# A nanobody interface with Burkholderiaceae cellulose synthase

The target is cellulose synthase from Burkholderiaceae: MPTVVDVLLEQHLSPQWRGMLRALAAEFEAQLDRDELRQLMFRIGARFAAEHPLPACESTAELSDALNARWAPIQWGCVELADAGEYLRIIHYGAPLQAFGGEALVWTPAFLQGAYQAWLDAMGAAQLTVMQAGGPGDGYALEFHLARANA

The starting nanobody (VHH), numbered sequentially along its chain: EVQLLESGGGEVQPGGSLRLSCAASGFTFEDYTLSWYRQAPGKQREWVSVINSEGNPSYAESVKGRFTISRDNAKNTLYLQMSSLRAEDTAVYYCAKYEFWLTRLGTRMRYYWGQGTLVTVKP

Predicted complex (target, then binder):
């Protein structure tokens, strides 16, 4: 049974853009393979982050607040950060990636991966890599891990 | 004790150039990512540029193409070459060392800041 939050998220997806974004995704998929699509979305995410820099953050609470100050006003959901031993979980809820269609969820989350990576690089955490964890499911909760890159 | 000391600030005309320096001590300089931040009156401190231990730089969009960050590991010195300066570049510029660790006890973050050097671009 959908929650009230789920219904409201669907109502915020503008009909003005819905058909156009689905057509855009379909054309991209006709021209590019999955890895190329992920790389494109990663770079788009990095550009987004560069245009919306974070303030200095000295705790995960401050980082979470700074990130949500970027997502909430544009209705791109919210993020939760959770320590998990020697990696940090980045869990993004409610990004409107369904606008590109459900089948595009195999590549559209790379936008978030790129944005998070670019923000963390700009803060000086460049030895750490953001990788998507698990599958996208229905796209409501997308998880990424921030961890040390492979040696 | 980590110490960062900025210098090279001053007054310039629009379109002018300045080179900022940051003398660092109290840590193994070559092992760490270093950055520049700036703070204009009444505004939050904002990121300007970063350079990692391998010498790879990144820039805020507002300064890209005008500012160049570099490091001299032999002199333990970080630089910011600023050109094509504009009125909106007027700020106190801070050198920063950011430490971000993933530990078994949780994520740790800490900034070490210099005292800043004032850059004024006069109309």
């Amino acid at each position: 049974m959908p929650t009230v939050v789920d219904v409201l998220l669907e109502q915020h997806l503008s009909p003005q853009w819905r058909g156009m974004l689905r057509a855009l995704a379909a054309e991209f998929e006709a021209q590019l393979d999955r890895d190329e699509l992920r790389q494109l979305m990663f770079r788009i995410g990095a550009r987004f982050a560069a245009e919306h820099p974070l303030p200095a953050c000295e705790s995960t609470a401050e980082l979470s607040d700074a990130l949500n100050a970027r997502w909430a006003p544009i209705q791109w959901g919210c993020v939760e950060l959770a320590d998990a031993g020697e990696y940090l979980r980045i869990i993004h809820y409610g990004a409107p990636l369904q606008a590109f269609g459900g089948e595009a969820l195999v590549w559209t989350p790379a936008f978030l991966q790129g944005a998070y990576q670019a923000w963390l690089d700009a803060m000086g955490a460049a030895q750490l890599t953001v990788m998507q964890a698990g599958g996208p499911g229905d796209g409501y909760a997308l998880e990424f891990h921030l961890a040390r890159a492979n040696a | 004790e980590v110490q960062l000391l900025e210098s090279g600030g001053g007054e310039v005309q629009p379109g002018g150039s300045l080179r900022l320096s940051c003398a660092a001590s109290g840590f193994t300089f070559e092992d760490y990512t270093l950055s520049w931040y700036r703070q204009a009156p009444g505004k939050q401190r904002e990121w300007v540029s970063v350079i990692n231990s391998e010498g790879n730089p990144s820039y805020a969009e507002s300064v890209k193409g005008r500012f160049t960050i570099s490091r001299d590991n032999a002199k333990n010195t970080l630089y910011l070459q600023m050109s094509s300066l504009r009125a909106e570049d007027t700020a106190v510029y801070y050198c920063a060392k950011y430490e971000f660790w993933l530990t078994r006890l949780g994520t740790r973050m800490r900034y070490y800041w210099g005292q800043g050097t004032l850059v004024t671009v006069k109309p």

All structures and outcomes described here come from computational prediction and assessment of the interface, not from measurement.

## CDR3 and target residues 83–88

The first mutant, N52Y+L102Y+T107L, is predicted to weaken binding greatly relative to the starting design. Originally, binder L102 lies against target E86, Y87, L128 and A147, binder T107 touches target T60 and hydrogen-bonds to D83, and binder N52 in CDR2 grazes target A126. The mutant cannot be placed reliably. Extra bulk at 102 and loss of the hydroxyl at 107 are both possible causes.

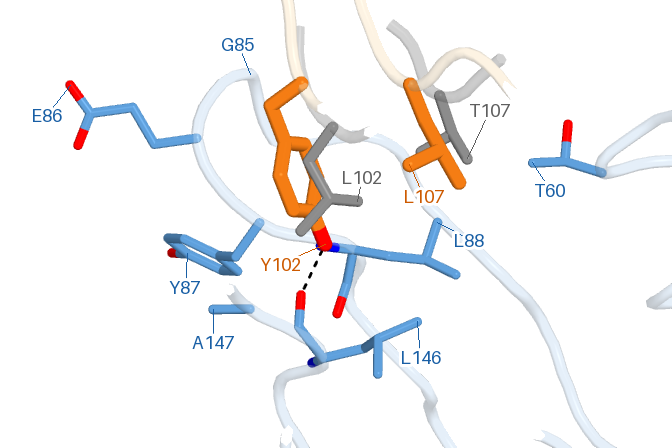
L102Y and T107L near target T60, E86, Y87 and A147, with old side chains in gray, new ones in orange and target residues in blue. Each close-up shows one of several predicted models, with close polar atoms joined by dashes; some don't hold up in repeat predictions, and the text doesn't count them.

L102V alone also underperforms the starting design in silico, though less severely. The shorter valine may reach less of the surface that leucine covers, but the modelled complex is too uncertain to show this.

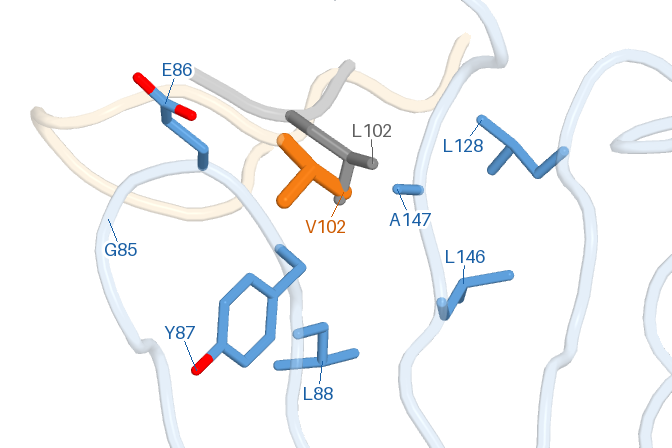
L102V beside target E86, Y87, L128 and A147.

## CDR3 between target A56 and M123

With T33A+Y98A+Y111W, predicted affinity increases greatly, and this mutant becomes the best design so far. Binder T33 in CDR1 and Y98 in CDR3 give up contact with target G124, while A98 still meets target M123. Binder Y111 rests on target A56 and E58, whereas W111 spans A56 and M123 and hydrogen-bonds to the C57 backbone. Binder F100 also gains target M123 and G124, and binder M109 gains target C57. The smaller side chains may let CDR3 settle closer, but no mutation can be credited alone.

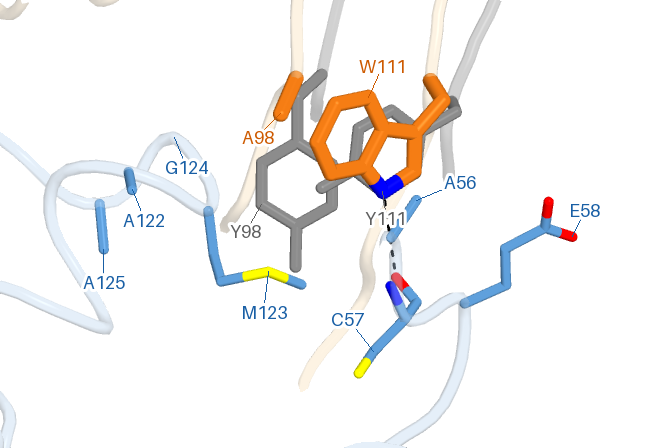
Y111W and Y98A with target A56, C57, E58, M123 and G124.

Adding T103S+R104S+M109I is predicted to strengthen binding, and all three mutations are carried forward. Binder positions 103 and 104 only skim the target loop at G85 and E86, both before and after. Binder I109 keeps the methionine's contacts with target C57, E58, S59 and L63 and exchanges T60 for M123. A branched hydrophobic side chain plausibly suits the space between target L63 and M123, although the serines may also contribute.

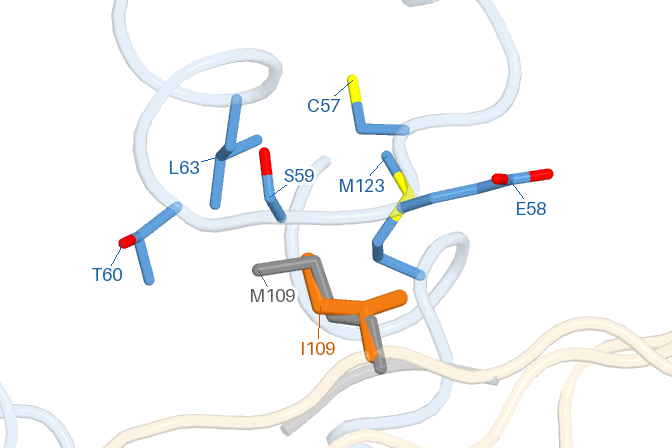
M109I among target residues C57–T60, L63 and M123.

## CDR1, CDR2 and the middle of CDR3

S53R+S103T+T107A leaves predicted affinity about the same and is not kept. In CDR2, R53 brushes target A126 and Q127, where serine has no stable contact, and binder position 103 remains marginal. Binder A107 loses the threonine's contact with target T60 and its side-chain hydrogen bond to D83, but keeps the backbone bond to D83. Binder I109 loses target M123. The threonine side chain thus appears dispensable, unless the other mutations compensate.

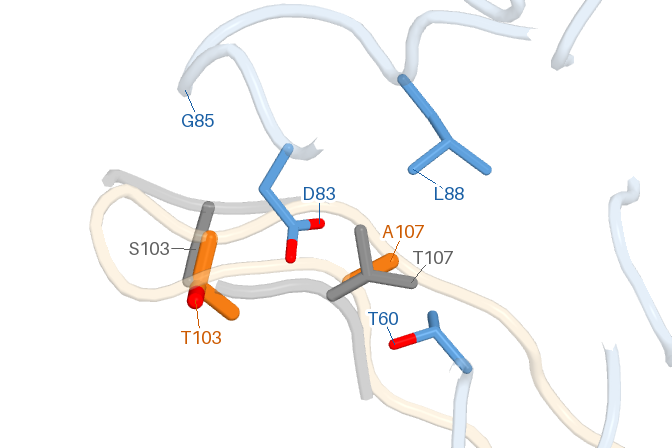
T107A and S103T near target T60, D83, G85 and L88.

Y32T comes out behind in the prediction. In the best design so far, this CDR1 tyrosine lies against target G124, whereas threonine makes no lasting contact. Binder S58 also loses target A50, and binder I109 loses target L63. Glycine leaves the backbone accessible to a flat ring, and threonine is probably too short to reach it.

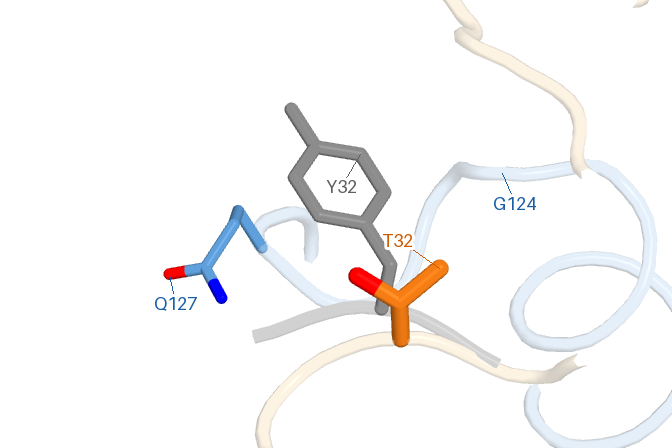
Y32T beside target G124 and Q127.

L102V, now made on the best design so far, has little effect on predicted affinity, and leucine is retained. Valine contacts target Y87 and L88 in place of E86, Y87, L128 and L146, while binder A33 gains target A122. Because the same mutation underperforms in the starting design, tolerance of a shorter side chain seems to depend on the rest of the interface.

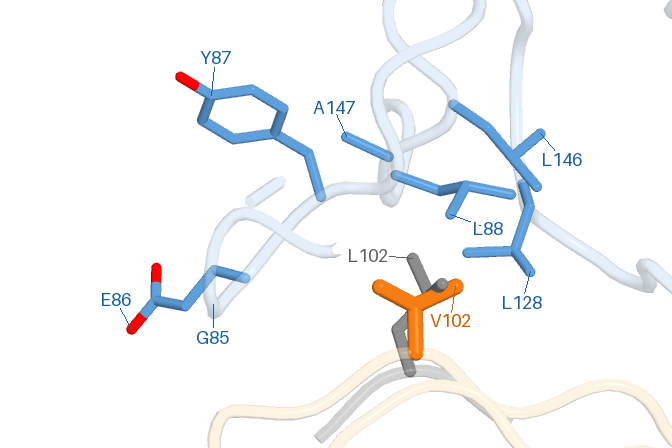
L102V with target E86, Y87, L88, L128 and L146.

## The CDR3 face and CDR1 positions 31 and 33

For A33I+S104I+I109E, predicted affinity decreases sharply, and no dependable binding geometry emerges. Before mutation, binder A33 and S104 make only glancing contacts, while I109 lies against a target patch that includes L63 and M123. Placing a carboxylate against these nonpolar residues, close to target E58, is a likely cost, though the new isoleucines may share responsibility.

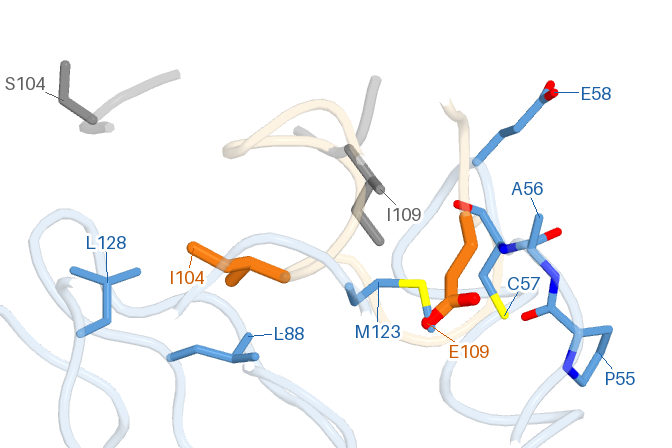
I109E and S104I, laid onto the earlier design's pose, with target A56, C57, E58, L88 and M123.

A98H+F100L+W111Y is predicted to weaken binding. Binder H98 keeps target M123 and adds a hydrogen bond to the A122 backbone. Binder L100 loses the ring's contacts with target L63, L120 and L146 but forms a backbone hydrogen bond with G124. Binder Y111 still bonds to the target C57 backbone but no longer reaches M123. Elsewhere, binder A33 gains target A122 and binder W113 loses target A56. The new hydrogen bonds evidently do not secure an improvement, but the cost cannot be assigned to one mutation.

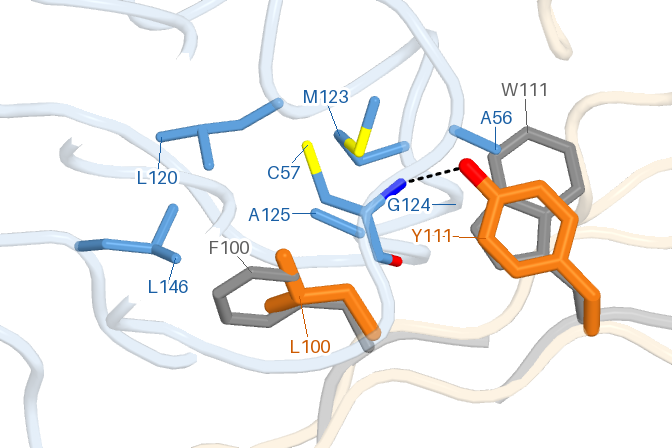
F100L and W111Y with target A56, C57, L120, M123, G124 and L146.

L102Q falls far behind in the prediction. Leucine's contacts with target E86, Y87, L128 and L146 give way to a complex with no well-defined arrangement. Glutamine is similar in size but polar, which suggests that this site needs a hydrophobic side chain.

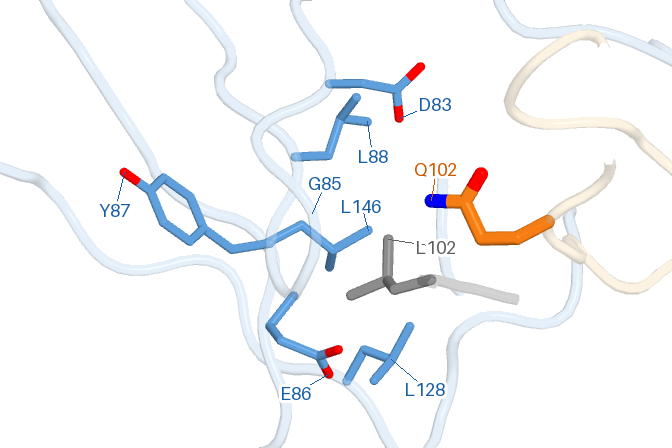
L102Q, laid onto the earlier design's pose, near target E86, Y87, L128 and L146.

D31Y+T107A+I109Y comes out about level with the best design so far and is not adopted. Binder Y31 leans on target Q127, replacing the aspartate's hydrogen bond, and binder A107 again keeps only its backbone bond to target D83. Binder Y109 loses target C57, retains E58, S59, L63 and M123, and hydrogen-bonds to the backbone and side chain of T60. Binder F100 and W113 lose target M123 and A56, respectively. These gains and losses may cancel.

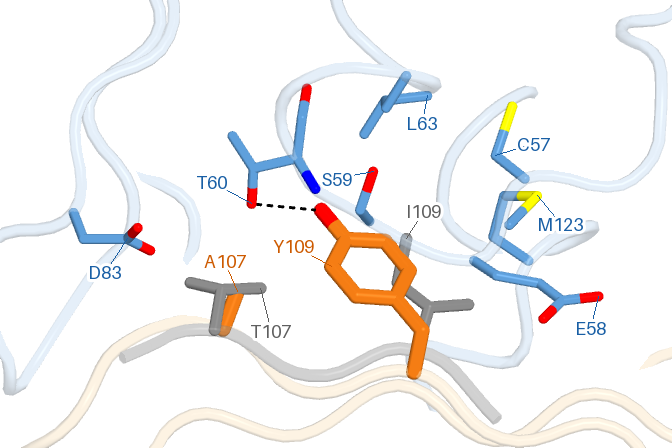
I109Y and T107A with target T60, L63, D83 and M123.

A33L+F100L+I109K underperforms by a wide margin in silico, and its position on the target is unresolved. The mutations enlarge binder residue 33, remove the ring that reaches target L63, L120 and L146, and introduce a charge at binder position 109. As with glutamate, a charge facing target L63 and M123 is a plausible cause. Both charged mutants also enlarge residue 33, however, so crowding there remains an alternative.

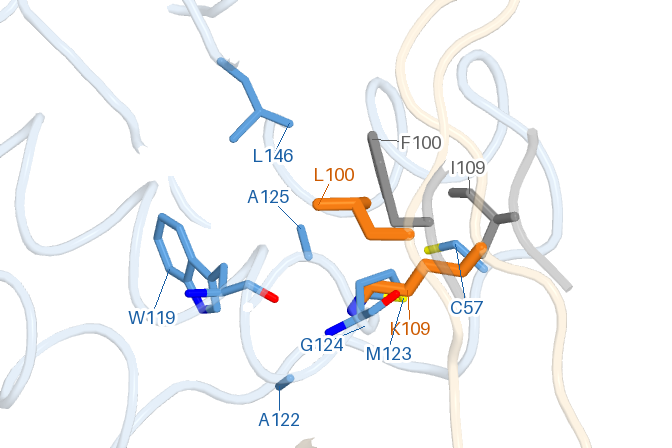
F100L and I109K, laid onto the earlier design's pose, with target C57, M123, G124, A125 and L146.

## Binder positions 102 and 109

L102F is predicted to weaken binding substantially. Phenylalanine keeps leucine's target partners and adds L88, so the local contacts do not explain the result. Further along the loop, binder I109 loses target S59 and L63, hinting that the larger ring displaces another part of CDR3.

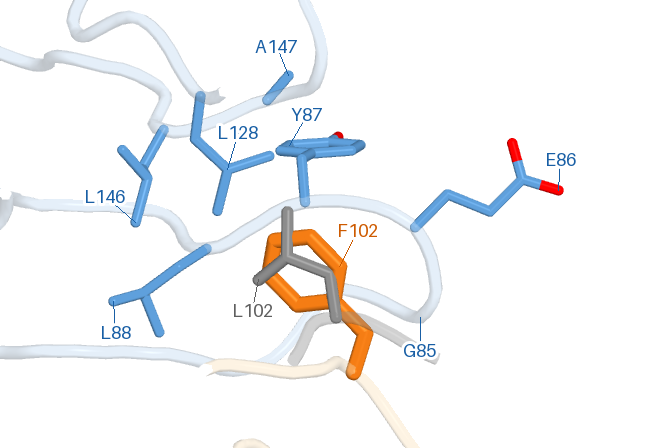
L102F among target E86, Y87, L88, L128 and L146.

Predicted affinity also decreases steeply with I109N. Isoleucine contacts target C57, E58, S59, L63 and M123, but asparagine retains only E58, and binder T107 loses target T60. This single mutation supports the inference that nonpolar contact at 109 matters, since even an uncharged amide of similar size fails to replace it.

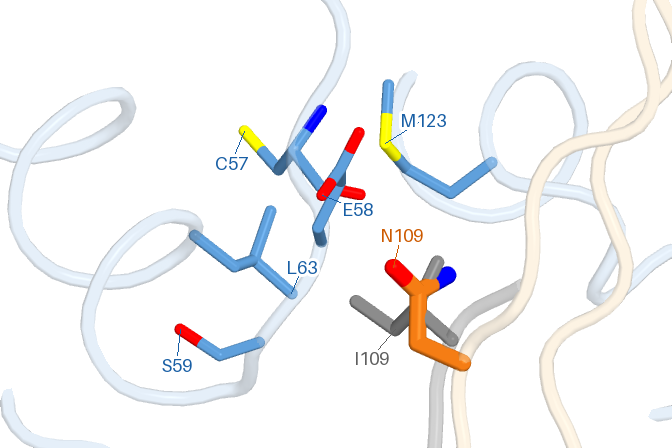
I109N beside target C57, E58, S59, L63 and M123.

## Around target M123 and G124

D31G+A98K+W101S comes out far behind in the prediction, with no trustworthy model of the complex. Beforehand, binder D31 hydrogen-bonds to target Q127, binder A98 touches target M123, and binder W101 has no persistent target contact. A long, charged lysine may fit poorly at 98, but losing the aspartate, or any support that W101 gives the loop, could also matter.

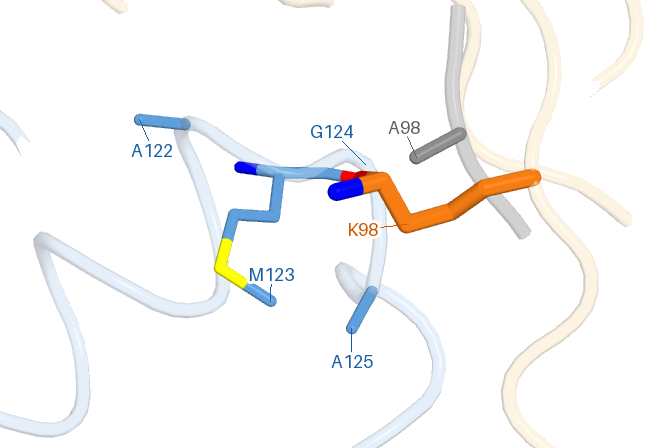
A98K next to target A122, M123, G124 and A125.

A98Y+S104D+I109Y greatly decreases predicted affinity and likewise cannot be positioned with confidence. Binder A98 and I109 both contact target M123, so tyrosines at both positions may crowd that area, although each is accommodated separately in an earlier design. Binder D104 could also be repelled by target E86, which the serine grazes.

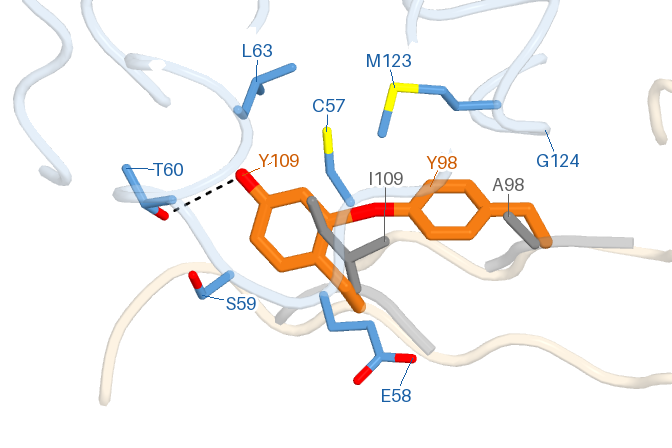
I109Y and A98Y with target residues C57–T60, L63, M123 and G124.

Y32T+E99L+W111Y underperforms the best design so far in silico. Binder T32 again loses target G124, and binder L99 lacks the glutamate's faint contact with target M123 and G124. Binder Y111 lies along target A56, C57 and E58 without the tryptophan's M123 contact or hydrogen bond. Binder V50 gains target A122, but binder S58, F100 and I109 lose target A50, G124 and L63, respectively. Y32T is unfavorable alone and may account for much of the decline.

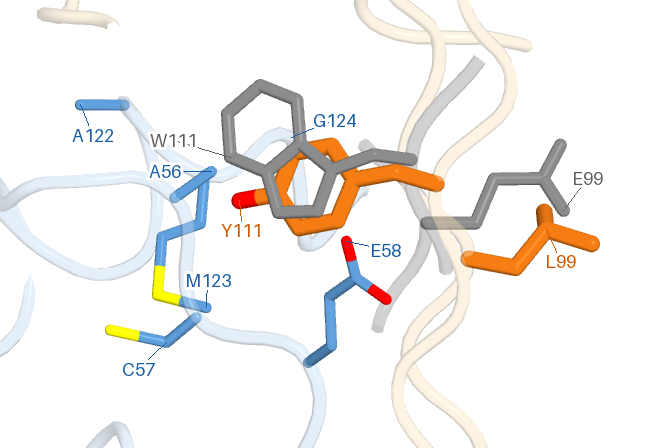
W111Y and E99L with target A56, C57, E58, M123 and G124.

F100L alone is predicted to strengthen binding and is kept. Leucine gives up target L63, L120 and L146, stays against M123, G124 and A125, and forms a backbone-to-backbone hydrogen bond with G124. Binder D31 also gains close contact with target Q127. The smaller side chain may allow the two backbones to approach each other. The earlier losses in mutants containing F100L therefore probably arise from the accompanying mutations or from their combination with it.

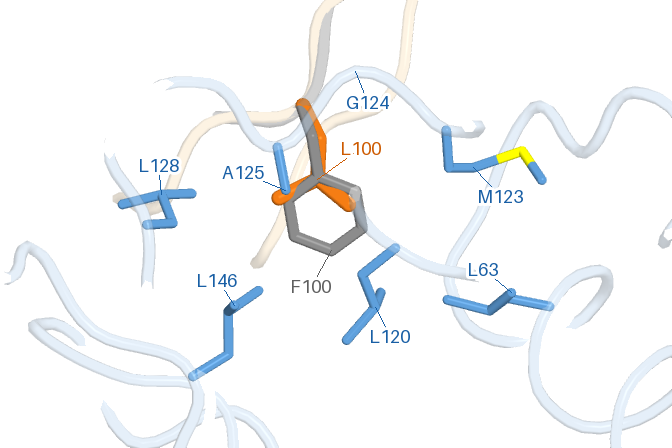
F100L with target L63, L120, M123, G124, A125 and L146.

## The interface as a whole

The best design overall carries T33A+Y98A+F100L+T103S+R104S+M109I+Y111W. It far outperforms the starting design in silico, and its interface is predicted with confidence.

Its sequence is: EVQLLESGGGEVQPGGSLRLSCAASGFTFEDYALSWYRQAPGKQREWVSVINSEGNPSYAESVKGRFTISRDNAKNTLYLQMSSLRAEDTAVYYCAKAELWLSSLGTRIRWYWGQGTLVTVKP

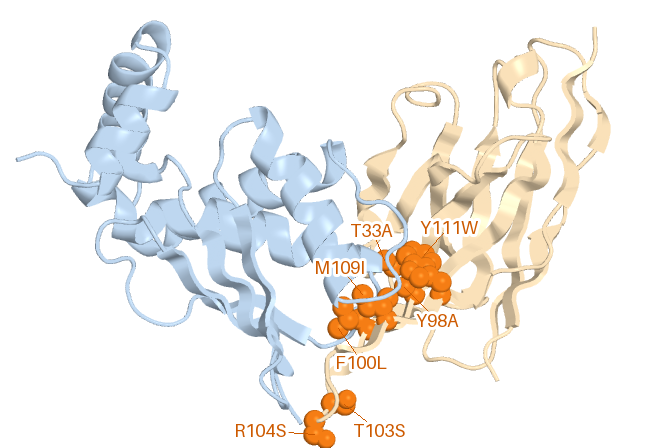
The final complex, with the target in pale blue, the binder in pale orange and side chains that differ from the start as orange spheres.

The predictions favor a binder whose CDR3 surrounds target M123 with nonpolar side chains and hydrogen-bonds to the nearby target backbone. Leucine is preferred to phenylalanine at binder position 100, where the backbone pairs with target G124. Binder I109 bridges target L63 and M123, and binder W111 bridges target A56 and M123 while bonding to the C57 backbone. That tryptophan is favored together with alanines at 33 and 98, although their separate contributions are unknown.

At a second patch, formed by target E86, Y87, L128 and L146, the predictions favor a medium-sized aliphatic residue at binder position 102. Leucine serves most consistently, and valine matches it only in an improved background. In CDR1, tyrosine is favored at 32, against target G124 and A126. The side-chain hydrogen bonds from binder D31 to target Q127 and from binder T107 to target D83 appear more replaceable, and binder positions 103 and 104 make little direct contact.

The predictions disfavor glutamine or an aromatic ring at binder position 102, asparagine at 109, and shortening Y32 to threonine. Evidence from combined mutations also argues, less firmly, against a charge at 98 or 109, a bulky residue at 33, and simultaneous tyrosines at 98 and 109.